# Changing a minibinder against a bacterial EIIA protein

Our target is the bacterial protein known as phosphoenolpyruvate-dependent sugar phosphotransferase system, EIIA 2.

The target sequence: MDANVFSKANILFDHDSQTQEEAFHAIAEHVNKLGYADSVDSFFTGLMNREKETTTGFKNGIAIPHSNDASVKRPGLFVIKFDHQIEWNALDKKPVQVAIALSIPQEGSKEHLRLLSKIARKLMDEDFTKIILENDDPDILAQAINEI

The starting minibinder: SESEEERIERLFEILFILAQLAEDFSDEFIVEAFKELVPEDSPPDFDEDYLRRELKRIKEEFKEFIKQ

Here is the predicted structure of the unmutated complex.
């Protein structure tokens, strides 16, 4: 995977968040700190607004929060491992332990869409999702993401 | 190994996830990107018109889900 889209620095171990809103704020702070979006409040609001349309809680403790907010500077993939199980109104009604978050520029390219397609395919790969769920070693997590 | 029926279900779930991630892209672009993921041994009726109809159905089902 392109190092500008994902690097080990994009992995966040979130020890404090207990609610979805707290998780969104922690994600937005991390995304902004790394320079993928130029406004914490704007990216946070984008995550909240996207969630109002439909849940981003997928299955088996995984959520895919994402935003194409105007503050997004470049496409990014982020892995957030939560210490707490977080209610997310997921499709399988189970709480979330891991978020795979995405910053998505409003002006998409064919290359950007191909990346989203590969991510979608990997989310259906049980070996991949098992690695993401069961490992807390950032080197193992980064290796799995880089194989997308 | 995966049965053809299970593979088809997996492909539609991938289309579902892609539709979530690429909401701002046109249906035409989403279908084009999705077809690059479809294995060469997939059913021959996975043409562009069929996939565009499925994509519209998926989006309508989501709208109904959020009204509950």

Every structure and binding outcome here is a computer prediction, and none comes from an assay.

1. From what the model says, E32Q/F62Y likely leaves binding about the same. In the binder's second helix, Gln32 gives up the charge that paired Glu32 with target Lys110. In its third helix, the ring at 62 trades target Thr54 for Leu91. That salt bridge may be dispensable, or the changes may offset each other. The starting design remains the template, our best design so far.

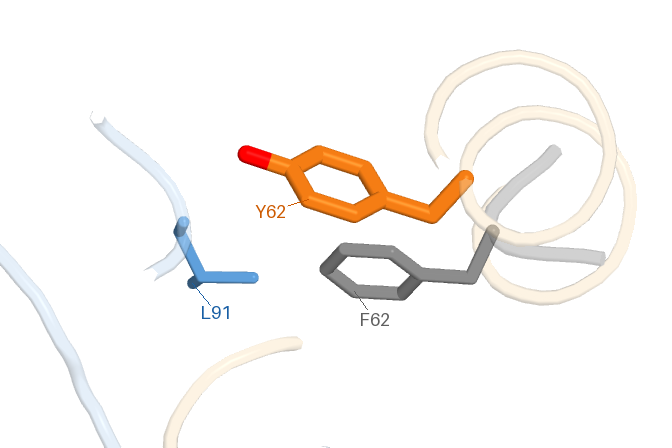
F62Y near target Leu91, with the old binder laid onto the new pose; in the close-ups, old side chains are gray, new ones orange and target residues blue. These views use one predicted model apiece and draw its polar contacts as dashes; the text goes by what most predictions agree on, which may be fewer bonds.

2. The E32Q/F34L/E36D/L37N substitutions greatly reduce predicted affinity. All four lie in the binder's second helix, where Glu32 and Glu36 pair with target Lys110 and Arg114, and Phe34 and Leu37 lie near target Ser117. The model cannot place this mutant reliably. Since mutant 1 tolerates E32Q, we suspect the shorter acid at 36 or the altered hydrophobic side chains. We keep the template.

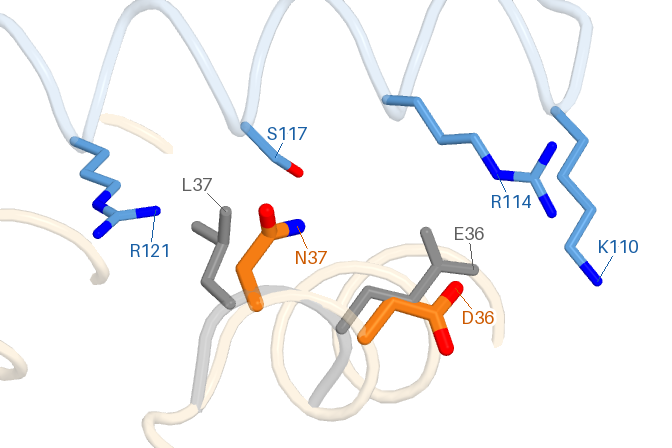
L37N and E36D laid onto the earlier pose, with target Lys110, Arg114, Ser117 and Arg121.

3. The predicted interface for Q20K/E36F is worse than the template's. Binder Gln20, in the first helix, hydrogen-bonds through its backbone to target His66, and binder Glu36 pairs with target Arg114. Phenylalanine cannot make that salt bridge, and lysine brings a positive charge near target Arg50. Either could hurt, but the pose is too uncertain to tell.

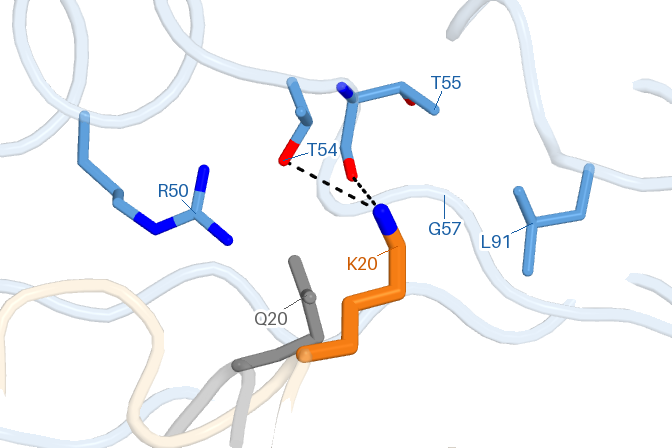
Q20K with target Arg50, Thr54, Thr55, Gly57 and Leu91.

4. The interaction made by R10F/F16P/L21M is predicted to lose a great deal of strength against the template. Along the binder's first helix, Arg10 grazes target Met124, Phe16 rests on target Leu91, and Leu21 fills a pocket of target Ile64, His66, Leu102, Leu116 and Ile119. No dependable pose emerges. Proline is a natural suspect, because it interrupts a helix's backbone hydrogen bonds.

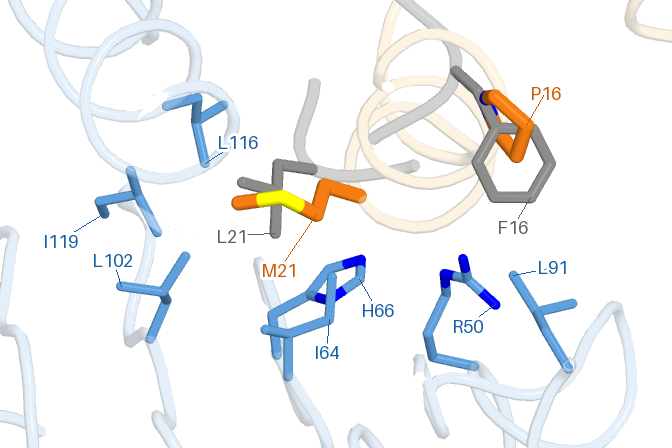
L21M and F16P with target Arg50, Ile64, His66, Leu91, Leu102, Leu116 and Ile119.

5. I14L/Q20M/L21F on the target: a probable impairment. Binder Ile14 normally lies against target Ala120, Arg121 and Met124. This mutant reshapes that side chain, removes the polar amide at 20 and puts a ring into Leu21's pocket. The model is unsure where it binds, so we can only suggest that hydrophobicity alone is not enough for this helix.

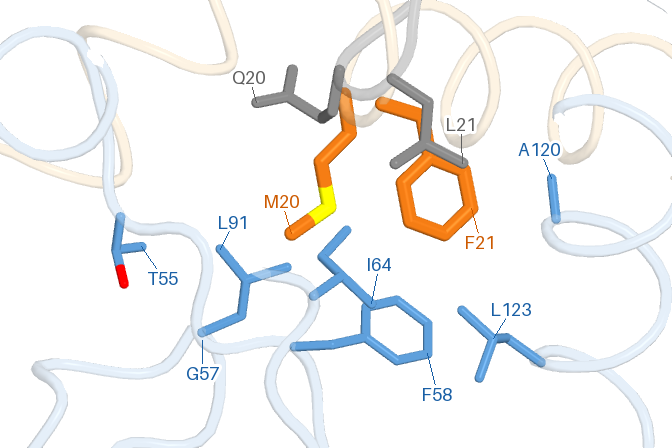
L21F and Q20M with target Thr55, Gly57, Phe58, Ile64, Leu91, Ala120 and Leu123.

6. In comparison to the template, the binder carrying E13G/I14V/I66H shows a large gain in predicted affinity. Gly13 loses Glu13's salt bridge to target Lys59 and most of its contact with target Met124. Val14 keeps the same neighbors as Ile14, and binder His66, in the third helix, still meets target Glu53 and Thr54. These contacts don't explain the gain, though histidine may suit that polar loop better than isoleucine. This mutant becomes the template.

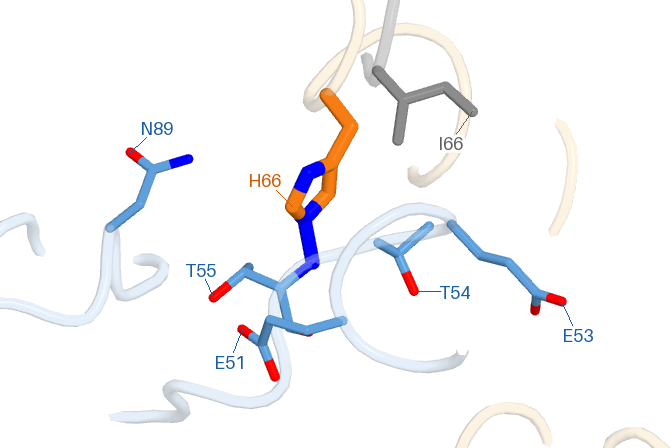
I66H with target Glu51, Glu53, Thr54, Thr55 and Asn89.

7. From what the model says, L21F/E23P/F65H likely diminishes binding. Binder Phe21 keeps Leu21's partners, while Pro23, in the loop after the first helix, loses Glu23's salt bridge to target Arg50. Binder His65 adds hydrogen bonds to target Asn89 and Ala90 that phenylalanine cannot offer. Elsewhere, binder Asp24 lets go of target Asn68, and binder Gln20 swaps target His66 for Arg50 and Thr55. The losses apparently outweigh the additions, and the template stays.

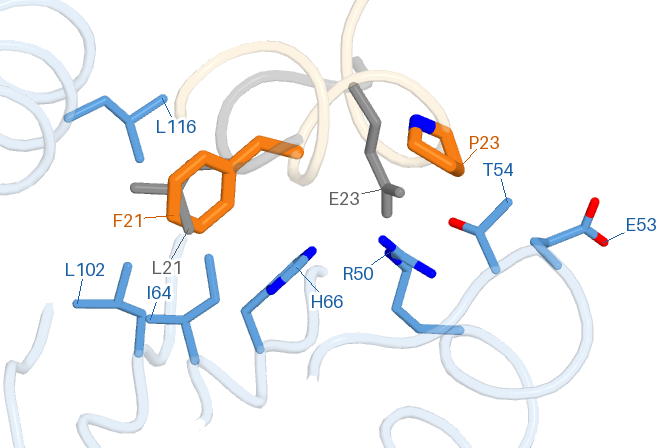
L21F and E23P with target Arg50, Glu53, Thr54, Ile64, His66, Leu102 and Leu116.

8. The E23P/F65H substitutions reduce predicted affinity. This is the previous mutant with Leu21 retained, so the ring at 21 is not needed for a loss. Binder His65 again bonds to the backbone of target Asn89 and Ala90, but the links to target Arg50 by salt bridge and to Asn68 are again gone. Leu21 also slips from target His66 and Leu102. Proline may be bending the binder's loop unfavorably, although we never see it alone.

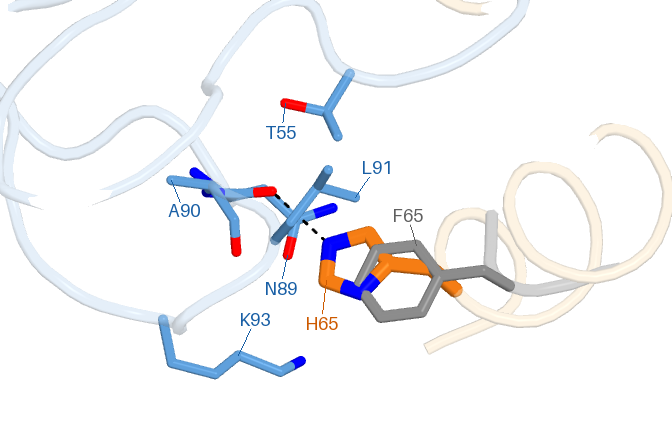
F65H with target Thr55, Asn89, Ala90, Leu91 and Lys93.

9. The predicted interface for E23L/E32K/H66I is much worse than the template's. Binder Leu23 touches target Arg50 without pairing charges, and binder Lys32 loses target Lys110, which turns to binder Glu36. Ile66 returns to the same target neighbors, Glu53 and Thr54. The result fits a preference for an acid at 23 and histidine at 66, but charge repulsion at 32 could contribute too.

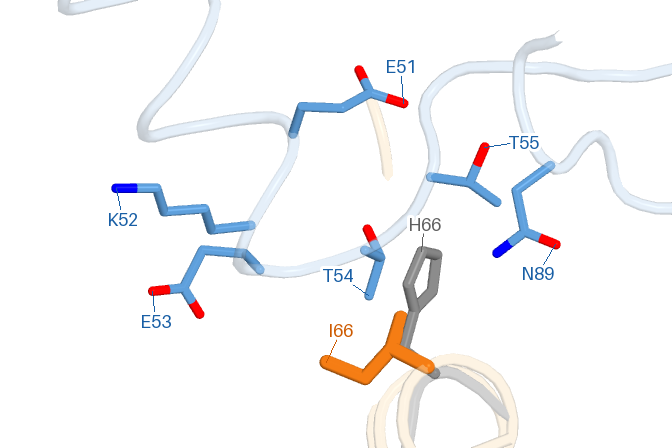
H66I with target Glu51, Lys52, Glu53, Thr54, Thr55 and Asn89.

10. The interaction made by I17G/F25V/F34M/L37I is predicted to be far weaker than the template's. Binder Ile17 covers target Phe58, Ala120, Leu123 and Met124, and binder Phe25 reaches from the loop to target Gly108 and Leu113. Binder Leu37 meets target Ser117, Lys118 and Arg121, while Phe34 has no lasting target contact. Much hydrophobic bulk disappears at once, and without a trustworthy pose we cannot say which loss matters.

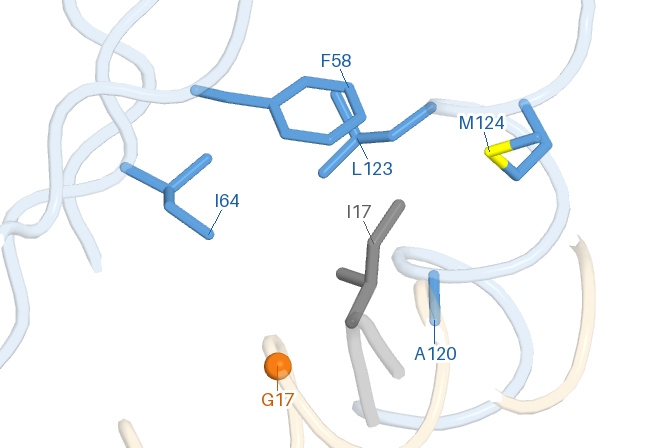
I17G laid onto the earlier pose, with target Phe58, Ile64, Ala120, Leu123 and Met124.

11. V14I/A22G on the target: a probable impairment, and a large one. Binder Ile14 touches the same three residues as Val14. Gly22 loses alanine's faint contact with target Leu113 and Leu116, and nearby, binder Phe25 leaves target Leu113 and binder Leu18 shifts from target Ser117 to Ala120. Perhaps glycine loosens the loop, or the extra carbon at 14 nudges the helix.

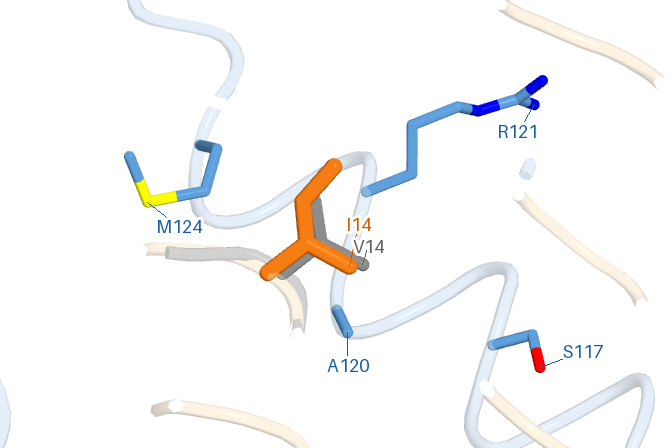
V14I with target Ser117, Ala120, Arg121 and Met124.

12. In comparison to the template, the binder carrying G13H/L18V shows a large loss of predicted affinity. Histidine puts bulk back at binder position 13, beside target Met124. Valine shortens binder Leu18, which lies against target Leu116 and Ser117, and is also a poorer helix former. Both are plausible causes, but the model offers no reliable arrangement to inspect.

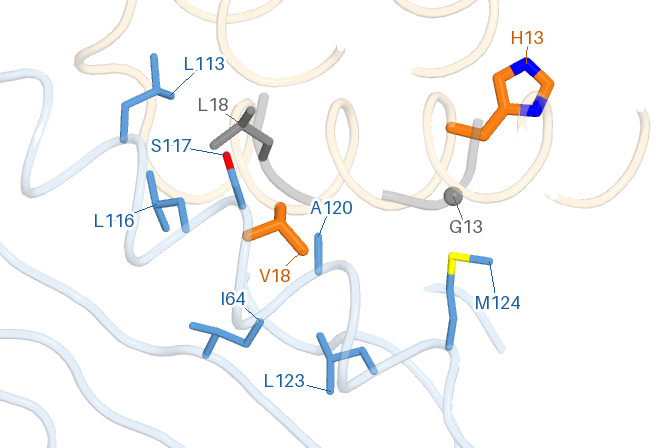
L18V and G13H with target Ile64, Leu113, Leu116, Ser117, Ala120, Leu123 and Met124.

13. From what the model says, I17Y/F29W/E36R likely diminishes binding sharply. Tyrosine needs more room than binder Ile17 has used near target Ala120 and Leu123. Tryptophan enlarges binder Phe29, which only brushes target Leu113, and Arg36 replaces the partner of target Arg114 with a like charge. Crowding and repulsion are our guesses, as the pose is unresolved.

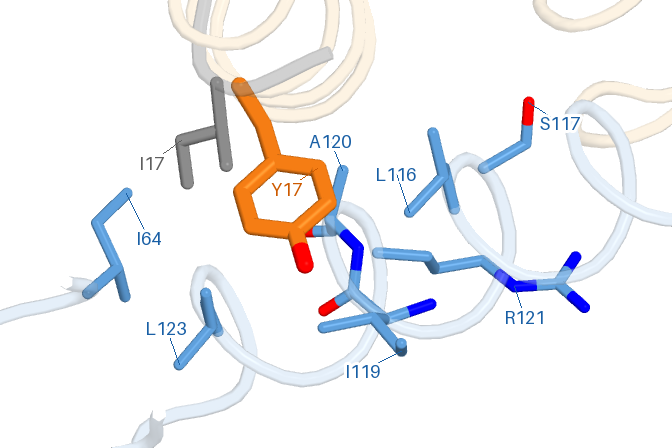
I17Y laid onto the earlier pose, with target Ile64, Leu116, Ser117, Ile119, Ala120, Arg121 and Leu123.

14. The F16L/L21K/A22E/D24M substitutions greatly reduce predicted affinity. The binder loses its ring against target Leu91 and the acid that hydrogen-bonds to target Asn68. It also gains charges at 21, in the largely hydrophobic pocket, and at 22, beside target Leu113 and Leu116. Burying a charge is costly, which may be why the model cannot settle on a pose.

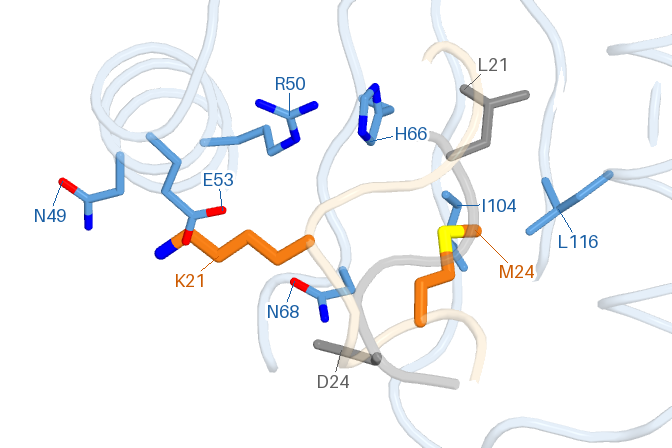
L21K and D24M laid onto the earlier pose, with target Asn49, Arg50, Glu53, His66, Asn68, Ile104 and Leu116.

15. The predicted interface for A33E/F62L is better than the template's. Binder Ala33 touches only target Leu113, whereas Glu33 keeps that contact, forms a salt bridge with target Arg114 and hydrogen-bonds to target Ser117. Binder Leu62 keeps target Thr54 but releases Leu91. Binder Gln20 gains bonds to target Arg50, Thr55 and Gly57, though the first two also appear in weaker mutants. Glu33 is the tempting explanation, but it is not tested alone. We carry both changes forward.

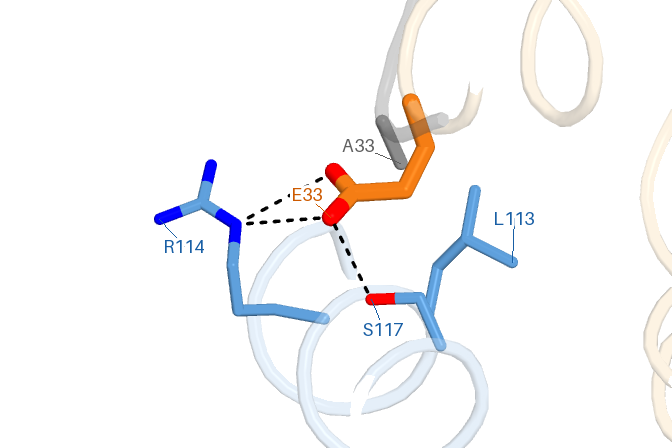
A33E with target Leu113, Arg114 and Ser117.

16. The interaction made by R10Q/A22V/F65W is predicted to lose much strength against the template. Binder Gln10 still meets target Met124, Val22 makes fuller contact with target Leu113 and Leu116, and Trp65 keeps Phe65's neighbors except target Ala90. Yet binder Gln20 loses target Gly57, Leu21 loses target Ile119, and Phe25 loses target Leu116. The added bulk may be lifting the binder out of its seat.

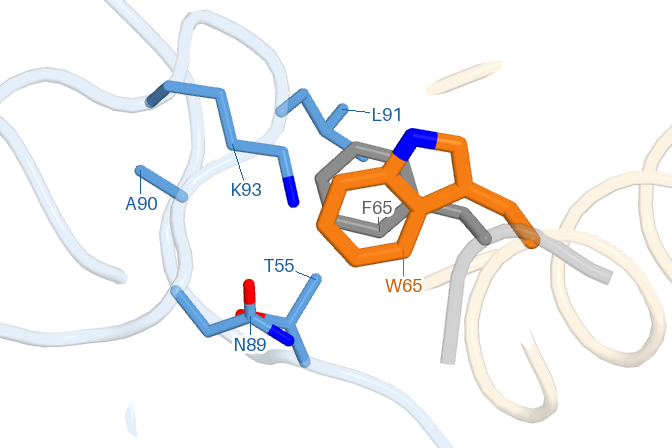
F65W with target Thr55, Asn89, Ala90, Leu91 and Lys93.

17. L21A/A22F/F25M/L37Q on the target: a probable severe impairment. Alanine would leave binder Leu21's pocket underfilled, while a ring arrives next door at 22. Methionine replaces the binder ring lying against target Gly108, His112, Leu113 and Leu116, and glutamine replaces the leucine against target Arg121. The placement is uncertain, but moving bulk from 21 to 22 seems a poor match for this surface.

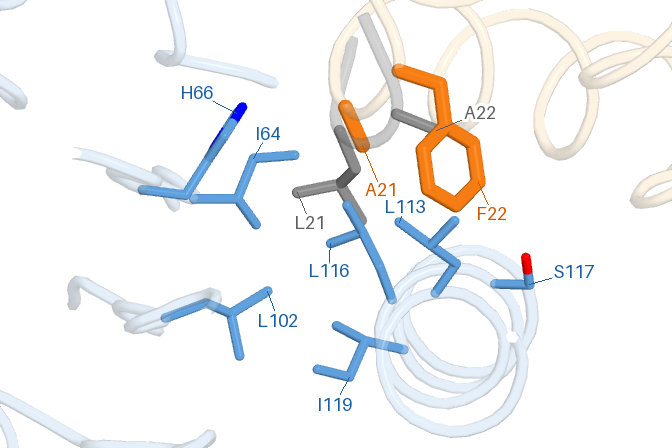
L21A and A22F with target Ile64, His66, Leu102, Leu113, Leu116, Ser117 and Ile119.

18. In comparison to the template, the binder carrying I17G/F29A/L37I/F65H shows a gain in predicted affinity. Binder Gly17 gives up most of Ile17's contacts, Ala29 still just brushes target Leu113, and Ile37 shifts from target Arg121 to Ser117. Binder His65 hydrogen-bonds to target Asn89 and Ala90, and Leu21 now reaches target Ala120, perhaps because the helix sits closer. We meet I17G and L37I in mutant 10, and F65H in mutants 7 and 8, all predicted losses, so their value may depend on the accompanying changes. We keep all four.

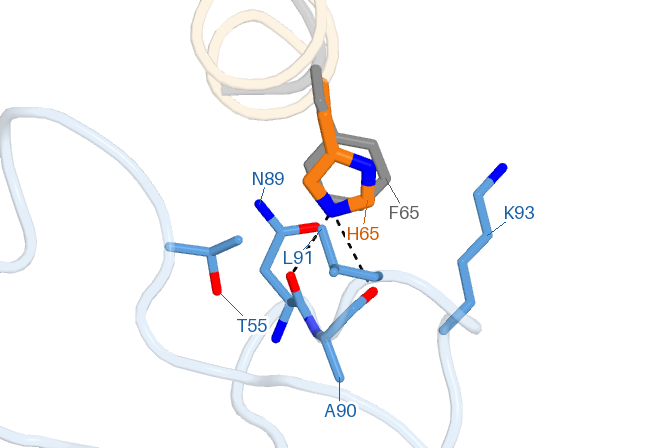
F65H with target Thr55, Asn89, Ala90, Leu91 and Lys93.

Mutant 18 is our best design overall, with a confidently modelled interface and far better predicted binding than the start. It carries E13G/I14V/I17G/F29A/A33E/L37I/F62L/F65H/I66H.

The final sequence: SESEEERIERLFGVLFGLAQLAEDFSDEAIVEEFKEIVPEDSPPDFDEDYLRRELKRIKEELKEHHKQ

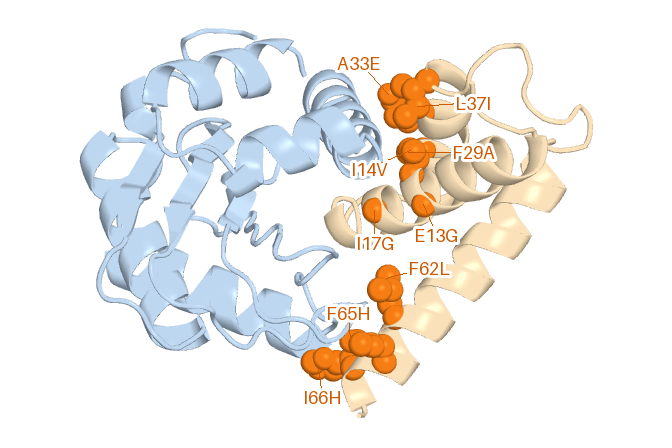
The whole final complex, with the target pale blue, the binder pale orange and side chains that differ from the start as orange spheres.

So what does this target want? Our changes come in groups, so these are leanings of the predictions. On the binder's first helix, they favor Leu21 in the pocket around target Ile64, Leu116 and Ile119, supported by Leu18, a compact Val14, and Phe16 against target Leu91. Gln20 supplies hydrogen bonds to the target backbone at Thr55 and Gly57, while positions 13 and 17 can be as small as glycine.

In the binder's loop, the predictions favor Ala22, acids at 23 and 24 for target Arg50 and Asn68, and Phe25 against target Leu113. On the second helix, they favor Glu33 facing target Arg114 and Ser117, with an aliphatic residue at 37. On the third, they favor Leu62 against target Thr54 and histidines at 65 and 66, which can hydrogen-bond to the target's loop backbones.

They argue against proline at binder positions 16 or 23, a charge or a much smaller side chain at 21, a positive charge facing target Arg114, and added bulk at 17, 22 or 65. Overall, the predictions favor a snug hydrophobic center surrounded by well-matched polar partners.